# Mutational analysis of a minibinder against ChrR

The target was the bacterial transcription negative regulator ChrR.

Target sequence: MKNRASHLSLTPDAIADIPESEWQDFRPGVSLYPLHGEPPGRQSSALLRYQPGASVPGHTHLGVEHIFVIQGSQEDENGYYPTGTLLISPIGSSHHVTSVEGCIVLAVWSDGIQVE

Starting minibinder sequence: NMSLPQQIADTRRYIAAARRALVNLRRMLRENQRRTREARRRGAPRAEQERNARDGREIRGKIAYVERRLREAQQELRELLARA

A model of the two together, with the target as the first chain:
Amino acid sequence: MKNRASHLSLTPDAIADIPESEWQDFRPGVSLYPLHGEPPGRQSSALLRYQPGASVPGHTHLGVEHIFVIQGSQEDENGYYPTGTLLISPIGSSHHVTSVEGCIVLAVWSDGIQVE
Amino acid sequence: NMSLPQQIADTRRYIAAARRALVNLRRMLRENQRRTREARRRGAPRAEQERNARDGREIRGKIAYVERRLREAQQELRELLARA
Repeated sequence: MKNRASHLSLTPDAIADIPESEWQDFRPGVSLYPLHGEPPGRQSSALLRYQPGASVPGHTHLGVEHIFVIQGSQEDENGYYPTGTLLISPIGSSHHVTSVEGCIVLAVWSDGIQVE
Repeated sequence: NMSLPQQIADTRRYIAAARRALVNLRRMLRENQRRTREARRRGAPRAEQERNARDGREIRGKIAYVERRLREAQQELRELLARA
């Protein structure tokens, strides 16, 4: 008898146990673990993992982007965003994001991003 | 709204993190430089060589950013200690 799951859950322990082979390279020092859709595209989500000092350079949001800081911190020109911060970036905005400490964040995209 | 001792502790923590980030970034740059040389030696496709060059520029930019933030944090720490 197979188990039927009605939803997907990711606890902190489950995130810590994600095999290294399942993280995809995204940018230097930034890895992506897909959760839904084809991230970072339309109607998609992923975990992003930043090594200390890594960043995603300027990119334009094609729709709303939600970033939730699960571990560590991020920063940009506007501030410092510790664990537990939810960042909501509107359509058409762009920014350069750095994680000096390193971090893991949840990213959710309505229409994705365009990396320059 | 934070006490002076807490501000000092937070600034020291950030300085330590910035130093660790620079160690990691410099390692990443060395790895990128190795990949760049290997790709050139192998005659890798133009697209791969261009990606390596882009990655190298990005890593150098990150180093410069963190170095600036480290200097700013060190100056902030000096100012906080002068008030103590």

All structures were predicted, and every binding outcome was inferred from them rather than measured.

(1) Predicted affinity after D55Q stood below that of the starting design, which remained the baseline. Binder Asp55, on helix 2, had rested against target Pro28. The longer, neutral glutamine variant could not be placed reliably, so the effects of length and charge stayed unresolved.

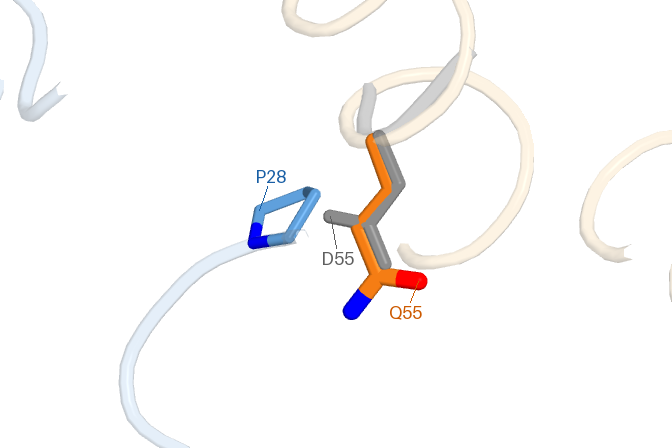
D55Q overlaid on the baseline pose near target Pro28, with the old side chain gray, the new one orange and target residues blue. Here and below, any dashes link polar atoms that lie close in one sampled model; the discussion ignores those that don't recur across predictions.

(2) For the R69E variant, the interface was predicted to bind far worse. Binder Arg69, on helix 2, had formed a salt bridge with target Glu75. No dependable complex emerged, plausibly because the mutation replaced that attraction with repulsion between two carboxylates.

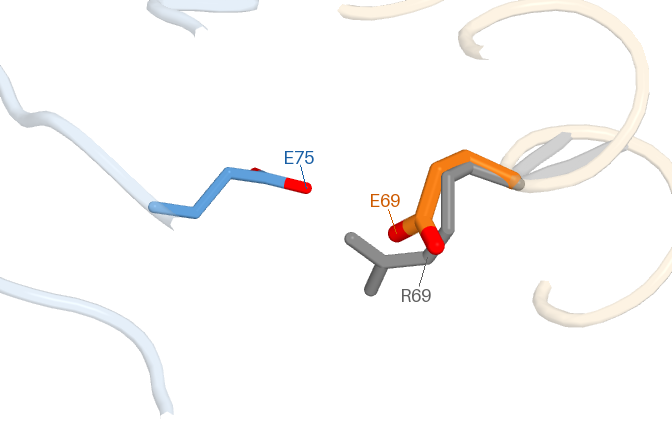
R69E overlaid on the baseline pose beside target Glu75.

(3) With A21V and L25V, the binder appeared in the model to bind far less tightly. On helix 1, Ala21 had lain against target Pro52 and Val100, and binder Leu25 against target Gly53. The candidate's placement was uncertain, and this comparison could not apportion the loss between the two valines.

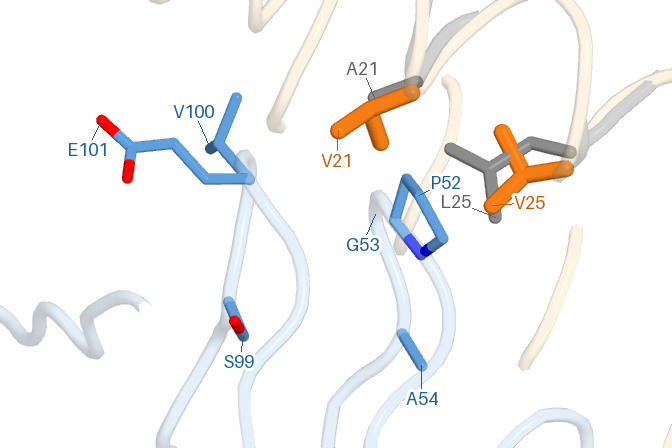
A21V and L25V on the baseline pose near target Pro52, Gly53 and Val100.

(4) In the calculations, A73L appeared to boost binding greatly, and the candidate became the baseline. Neither alanine nor leucine at this helix 2 position touched the target consistently. Elsewhere, binder Tyr14 gained packing against target Tyr80, and binder Arg69 against target Glu75. Leucine may have steadied the helices, although its own contacts did not explain the gain.

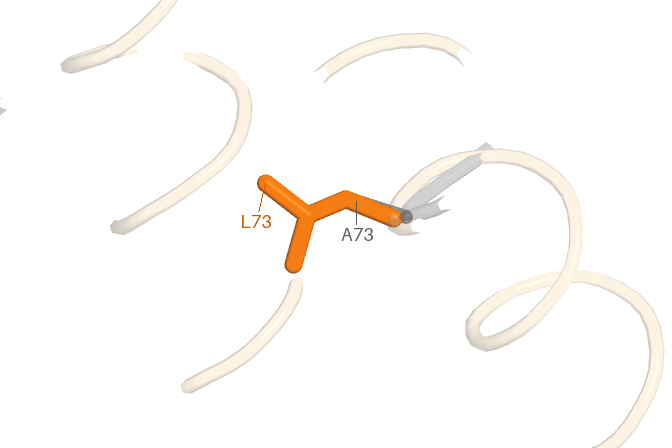
A73L, with no target residue near enough to be drawn.

(5) R13Q on the binder sent predicted binding sharply down from the baseline. Arg13, on helix 1, had made a salt bridge with target Glu101, and the variant had no well-defined binding mode. Glutamine can donate hydrogen bonds but is shorter and uncharged, so it probably could not replace that pairing.

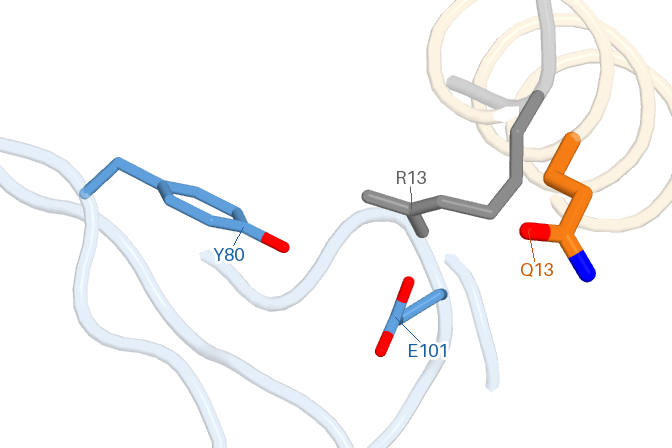
R13Q with target Tyr80 and Glu101.

(6) The modelled grip of the variant carrying L25Y and R69Y loosened greatly. Binder Leu25 had met target Gly53, and binder Arg69 had paired with target Glu75; neither tyrosine could be located with confidence. Crowding against the glycine, loss of the salt bridge, or both might have been responsible.

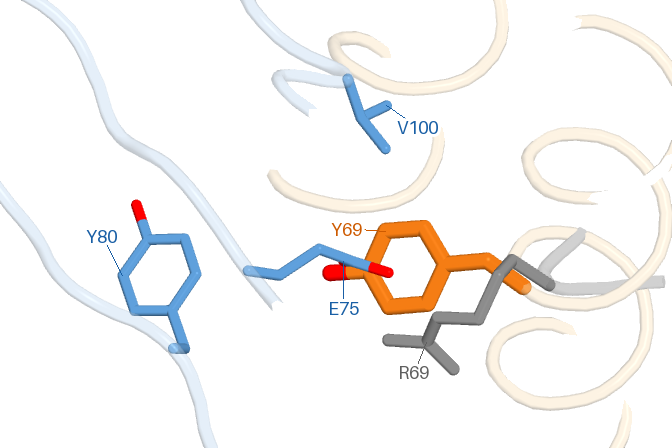
R69Y on the baseline pose near target Glu75, Tyr80 and Val100.

(7) Computed affinity after A17L stood far below that of the baseline. Binder Ala17, on helix 1, had sat against target Glu101, and the leucine variant gave no reliable complex. A site already reached by a methyl group may have offered little room for a larger side chain.

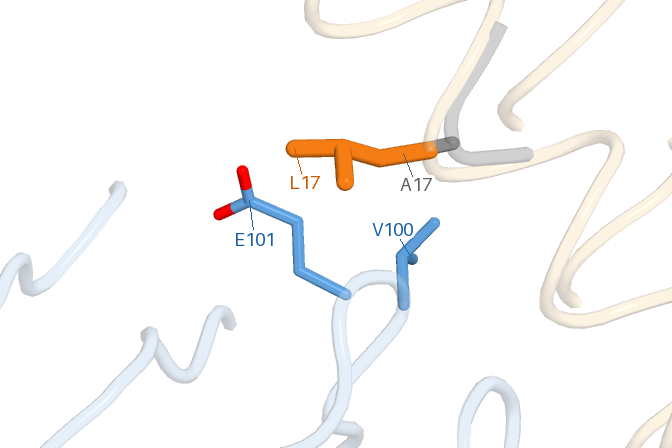
A17L on the baseline pose beside target Val100 and Glu101.

(8) For the variant combining N24L and R69H, the interface was expected to bind much worse. Binder Asn24, on helix 1, had hydrogen-bonded to target Gln51 and the Pro52 backbone, which a leucine side chain cannot do. Histidine, being mostly neutral, was unlikely to preserve the salt bridge to target Glu75. The complex was poorly defined, and neither mutation could be blamed alone.

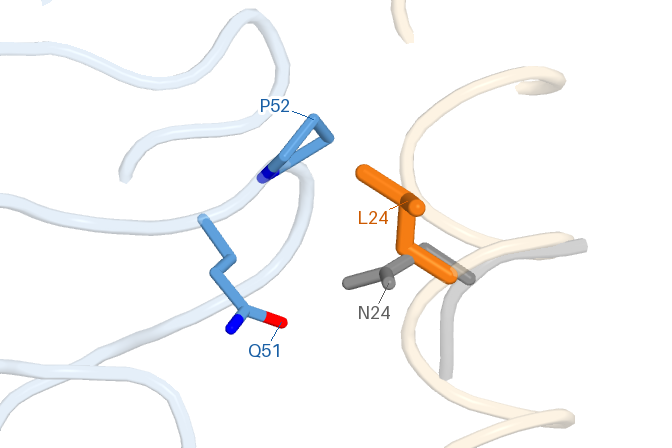
N24L on the baseline pose beside target Gln51 and Pro52.

(9) With Y14H, the binder was predicted to bind much less tightly. Tyr14, on helix 1, had hydrogen-bonded to target Glu75 while contacting target Tyr80, Val100 and Glu101. The candidate could not be positioned reliably; the smaller imidazole presumably lacked the reach and surface to fill both roles.

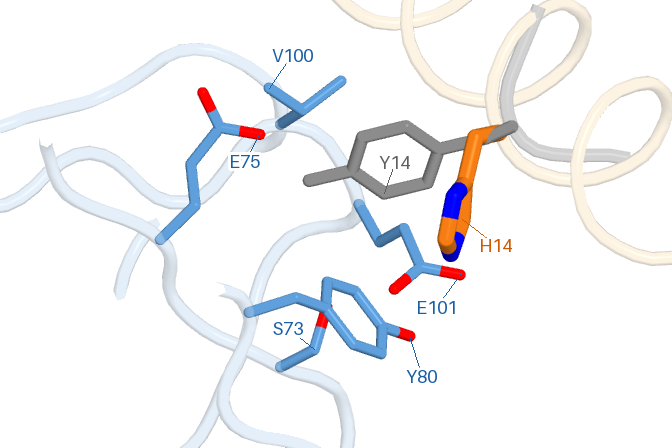
Y14H on the baseline pose among target Glu75, Tyr80, Val100 and Glu101.

(10) In the calculations, R13K with A21Y appeared to compromise binding severely. No trustworthy arrangement emerged. Lysine kept the charge that had paired with target Glu101 but shortened its reach, while tyrosine put a large ring where alanine had fitted against target Pro52 and Val100. Either change could have caused the loss.

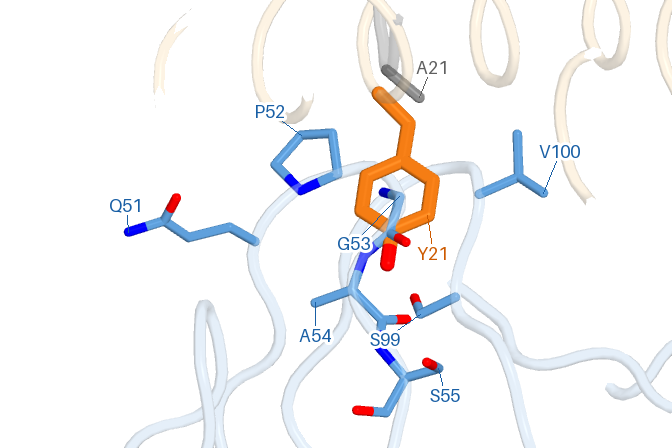
A21Y on the baseline pose near target Pro52, Gly53 and Val100.

(11) D55E on the binder brought computed binding far below the baseline. Aspartate had contacted target Pro28, whereas the glutamate variant's placement was uncertain. Because charge was conserved, this result and D55Q together suggested that a longer side chain was poorly accommodated beside the proline.

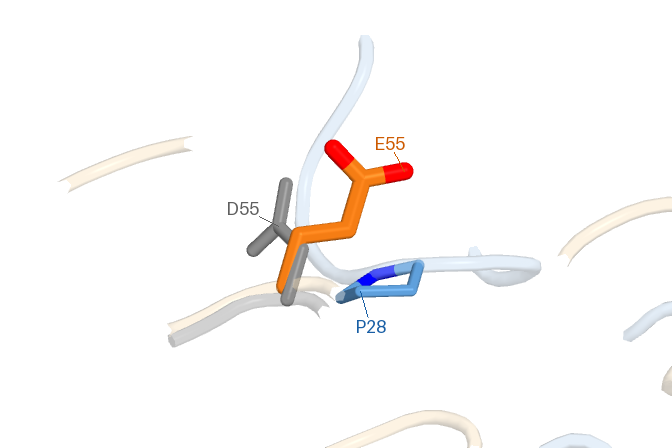
D55E on the baseline pose beside target Pro28.

(12) The predicted grip of the I59V variant loosened markedly. Binder Ile59, on helix 2, had also leaned on target Pro28, and valine yielded no convincing complex. Removing one carbon may have left too little nonpolar surface to cover the proline ring.

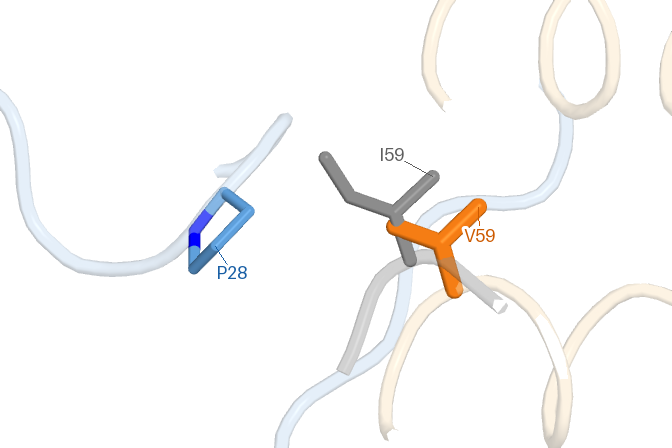
I59V beside target Pro28.

(13) Predicted affinity after L25V alone stood above that of the baseline, and the mutation was carried forward with A73L. Valine kept the contact with target Gly53. Binder Lys62 exchanged packing against target Ser55 for Pro28, and binder Ala17 eased away from target Glu101, suggesting that the shorter side chain let the binder settle differently. This implicated A21V in candidate 3, although that candidate had lacked Leu73.

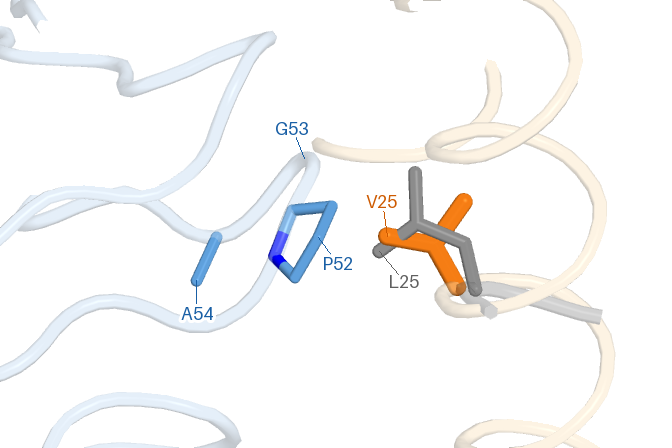
L25V with target Pro52, Gly53 and Ala54.

(14) For the variant combining D10E and K62Q, the interface was predicted to bind better, and both mutations entered the baseline. On helix 1, Asp10 had lacked a consistent partner, whereas Glu10 grazed target Tyr80. On helix 2, Lys62 had contacted target Pro28 and Ala54 and hydrogen-bonded to Ser55. Binder Gln62 kept the Ala54 contact, with its amide bonding instead to the target's Pro28 backbone. Neither mutation was tested separately, so the gain belonged to the pair.

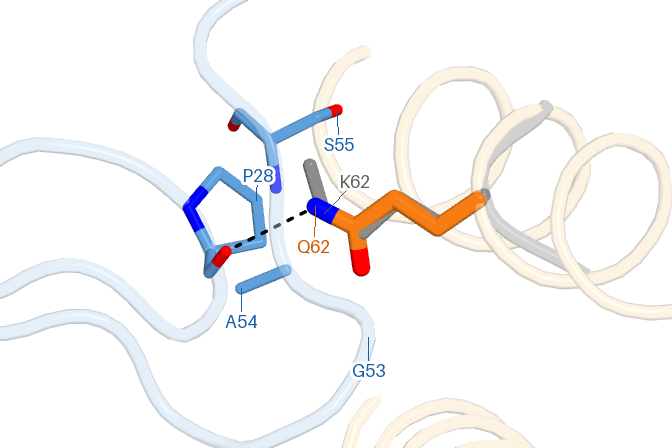
K62Q with target Pro28, Ala54 and Ser55.

(15) With A17I, the binder appeared in the model to bind less tightly. Isoleucine pressed against target Val100 and Glu101, which alanine had only brushed, but binder Tyr14 lost its hydrogen bond to target Glu75 and its packing against Glu101. The added bulk seemed to disturb a more valuable neighbor, consistent with the A17L result.

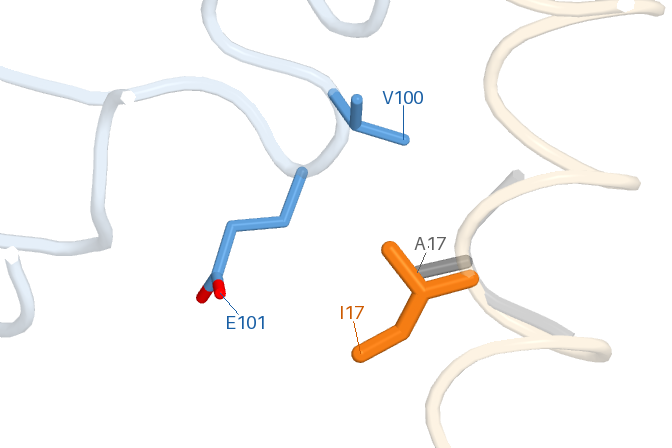
A17I with target Val100 and Glu101.

(16) In the calculations, R69F appeared to compromise binding. Phenylalanine traded the salt bridge with target Glu75 for nonpolar contact with target Val100. Binder Tyr14 also lost its hydrogen bond to target Glu75 and its packing against Val100 and Glu101. The new contact apparently did not repay these losses.

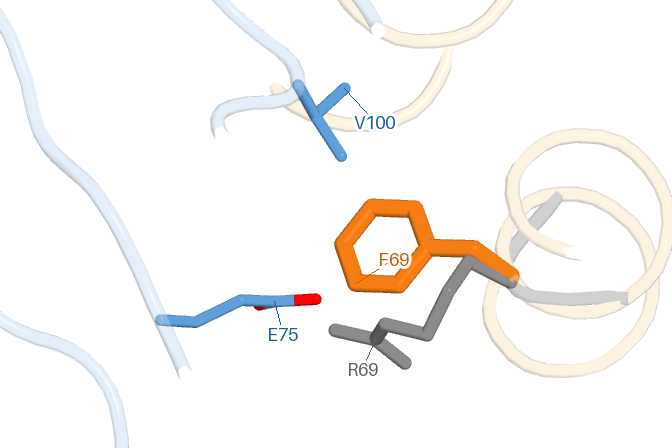
R69F with target Glu75 and Val100.

(17) R69H alone on the binder moved predicted binding down from the baseline. Histidine likewise met target Val100 instead of pairing with Glu75, and binder Tyr14 lost its Glu75 hydrogen bond and its packing against target Tyr80 and Val100. Every replacement at position 69 was thus consistent with a need for a long, positive side chain.

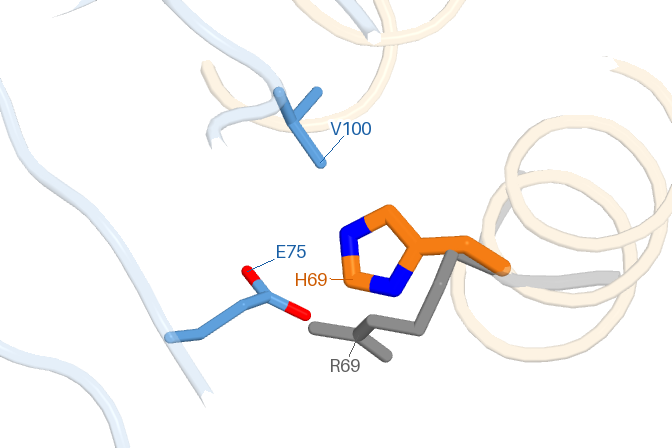
R69H with target Glu75 and Val100.

(18) The modelled grip of the E58M variant neither tightened nor loosened appreciably, and the baseline was kept. Binder Glu58, on helix 2, had formed a salt bridge with target Arg27 and contacted target Pro28 and Pro57. Methionine lay against target Arg27 and Pro28, while binder Asn24 lost its packing against target Pro52. Flexible, nonpolar contact may have compensated for the missing ion pair.

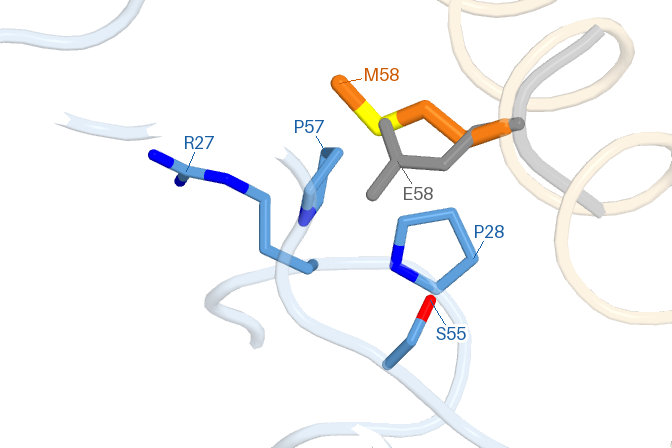
E58M with target Arg27, Pro28 and Pro57.

(19) Computed affinity after E58Y stood below that of the baseline. Tyrosine contacted target Arg27, Pro28 and Pro57 without the salt bridge. Binder Gln62 gained a hydrogen bond to the target's Ser55 backbone, and binder Asn24 again lost packing against target Pro52. These contacts did not clearly explain the difference from methionine, though a rigid ring may have fitted less easily.

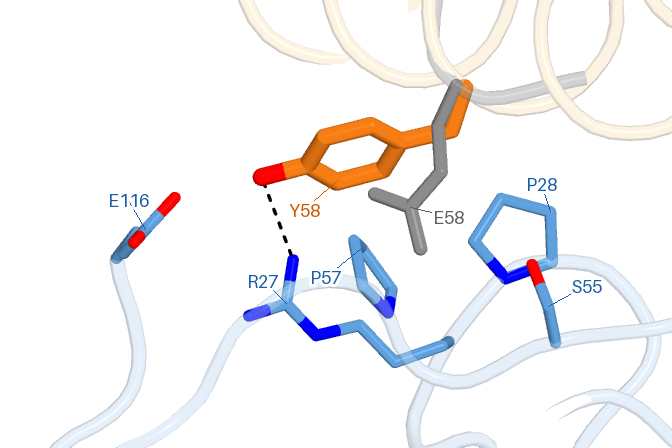
E58Y with target Arg27, Pro28 and Pro57.

The best design was candidate 14, which carried D10E, L25V, K62Q and A73L and was predicted to bind far better than the starting design, through a confidently modelled interface.

Final sequence: NMSLPQQIAETRRYIAAARRALVNVRRMLRENQRRTREARRRGAPRAEQERNARDGREIRGQIAYVERRLRELQQELRELLARA

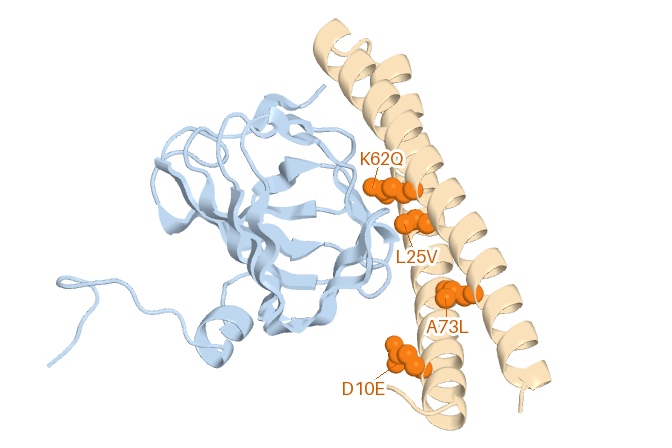
The final complex, with the target pale blue, the binder pale orange and side chains differing from the start as orange spheres.

Overall, the predictions favored a binder that met the target's acidic residues with arginines and tyrosines: Arg13 opposite target Glu101, and Arg69, Tyr14 and the unvaried Tyr65 around target Glu75. Along target Gln51, Pro52, Gly53 and Val100, they favored compact binder residues, namely alanine at 17 and valine at 25. Alanine at 21 and a hydrogen-bonding asparagine at 24 also appeared preferable, though these were altered only in double mutants.

Around target Pro28, the preferred binder residues were the short Asp55, the nonpolar Ile59 and either glutamate or methionine at 58, with Met28 supplying further, untested contact. Gln62 was favored in combination with Glu10, and Leu73 helped without a steady target contact of its own. The predictions argued against replacing binder Arg13, Tyr14 or Arg69, enlarging positions 17, 21 or 55, shortening Ile59, or placing tyrosine at 58. Added hydrophobic contact did not improve predicted binding where it came at the expense of the polar network around target Glu75.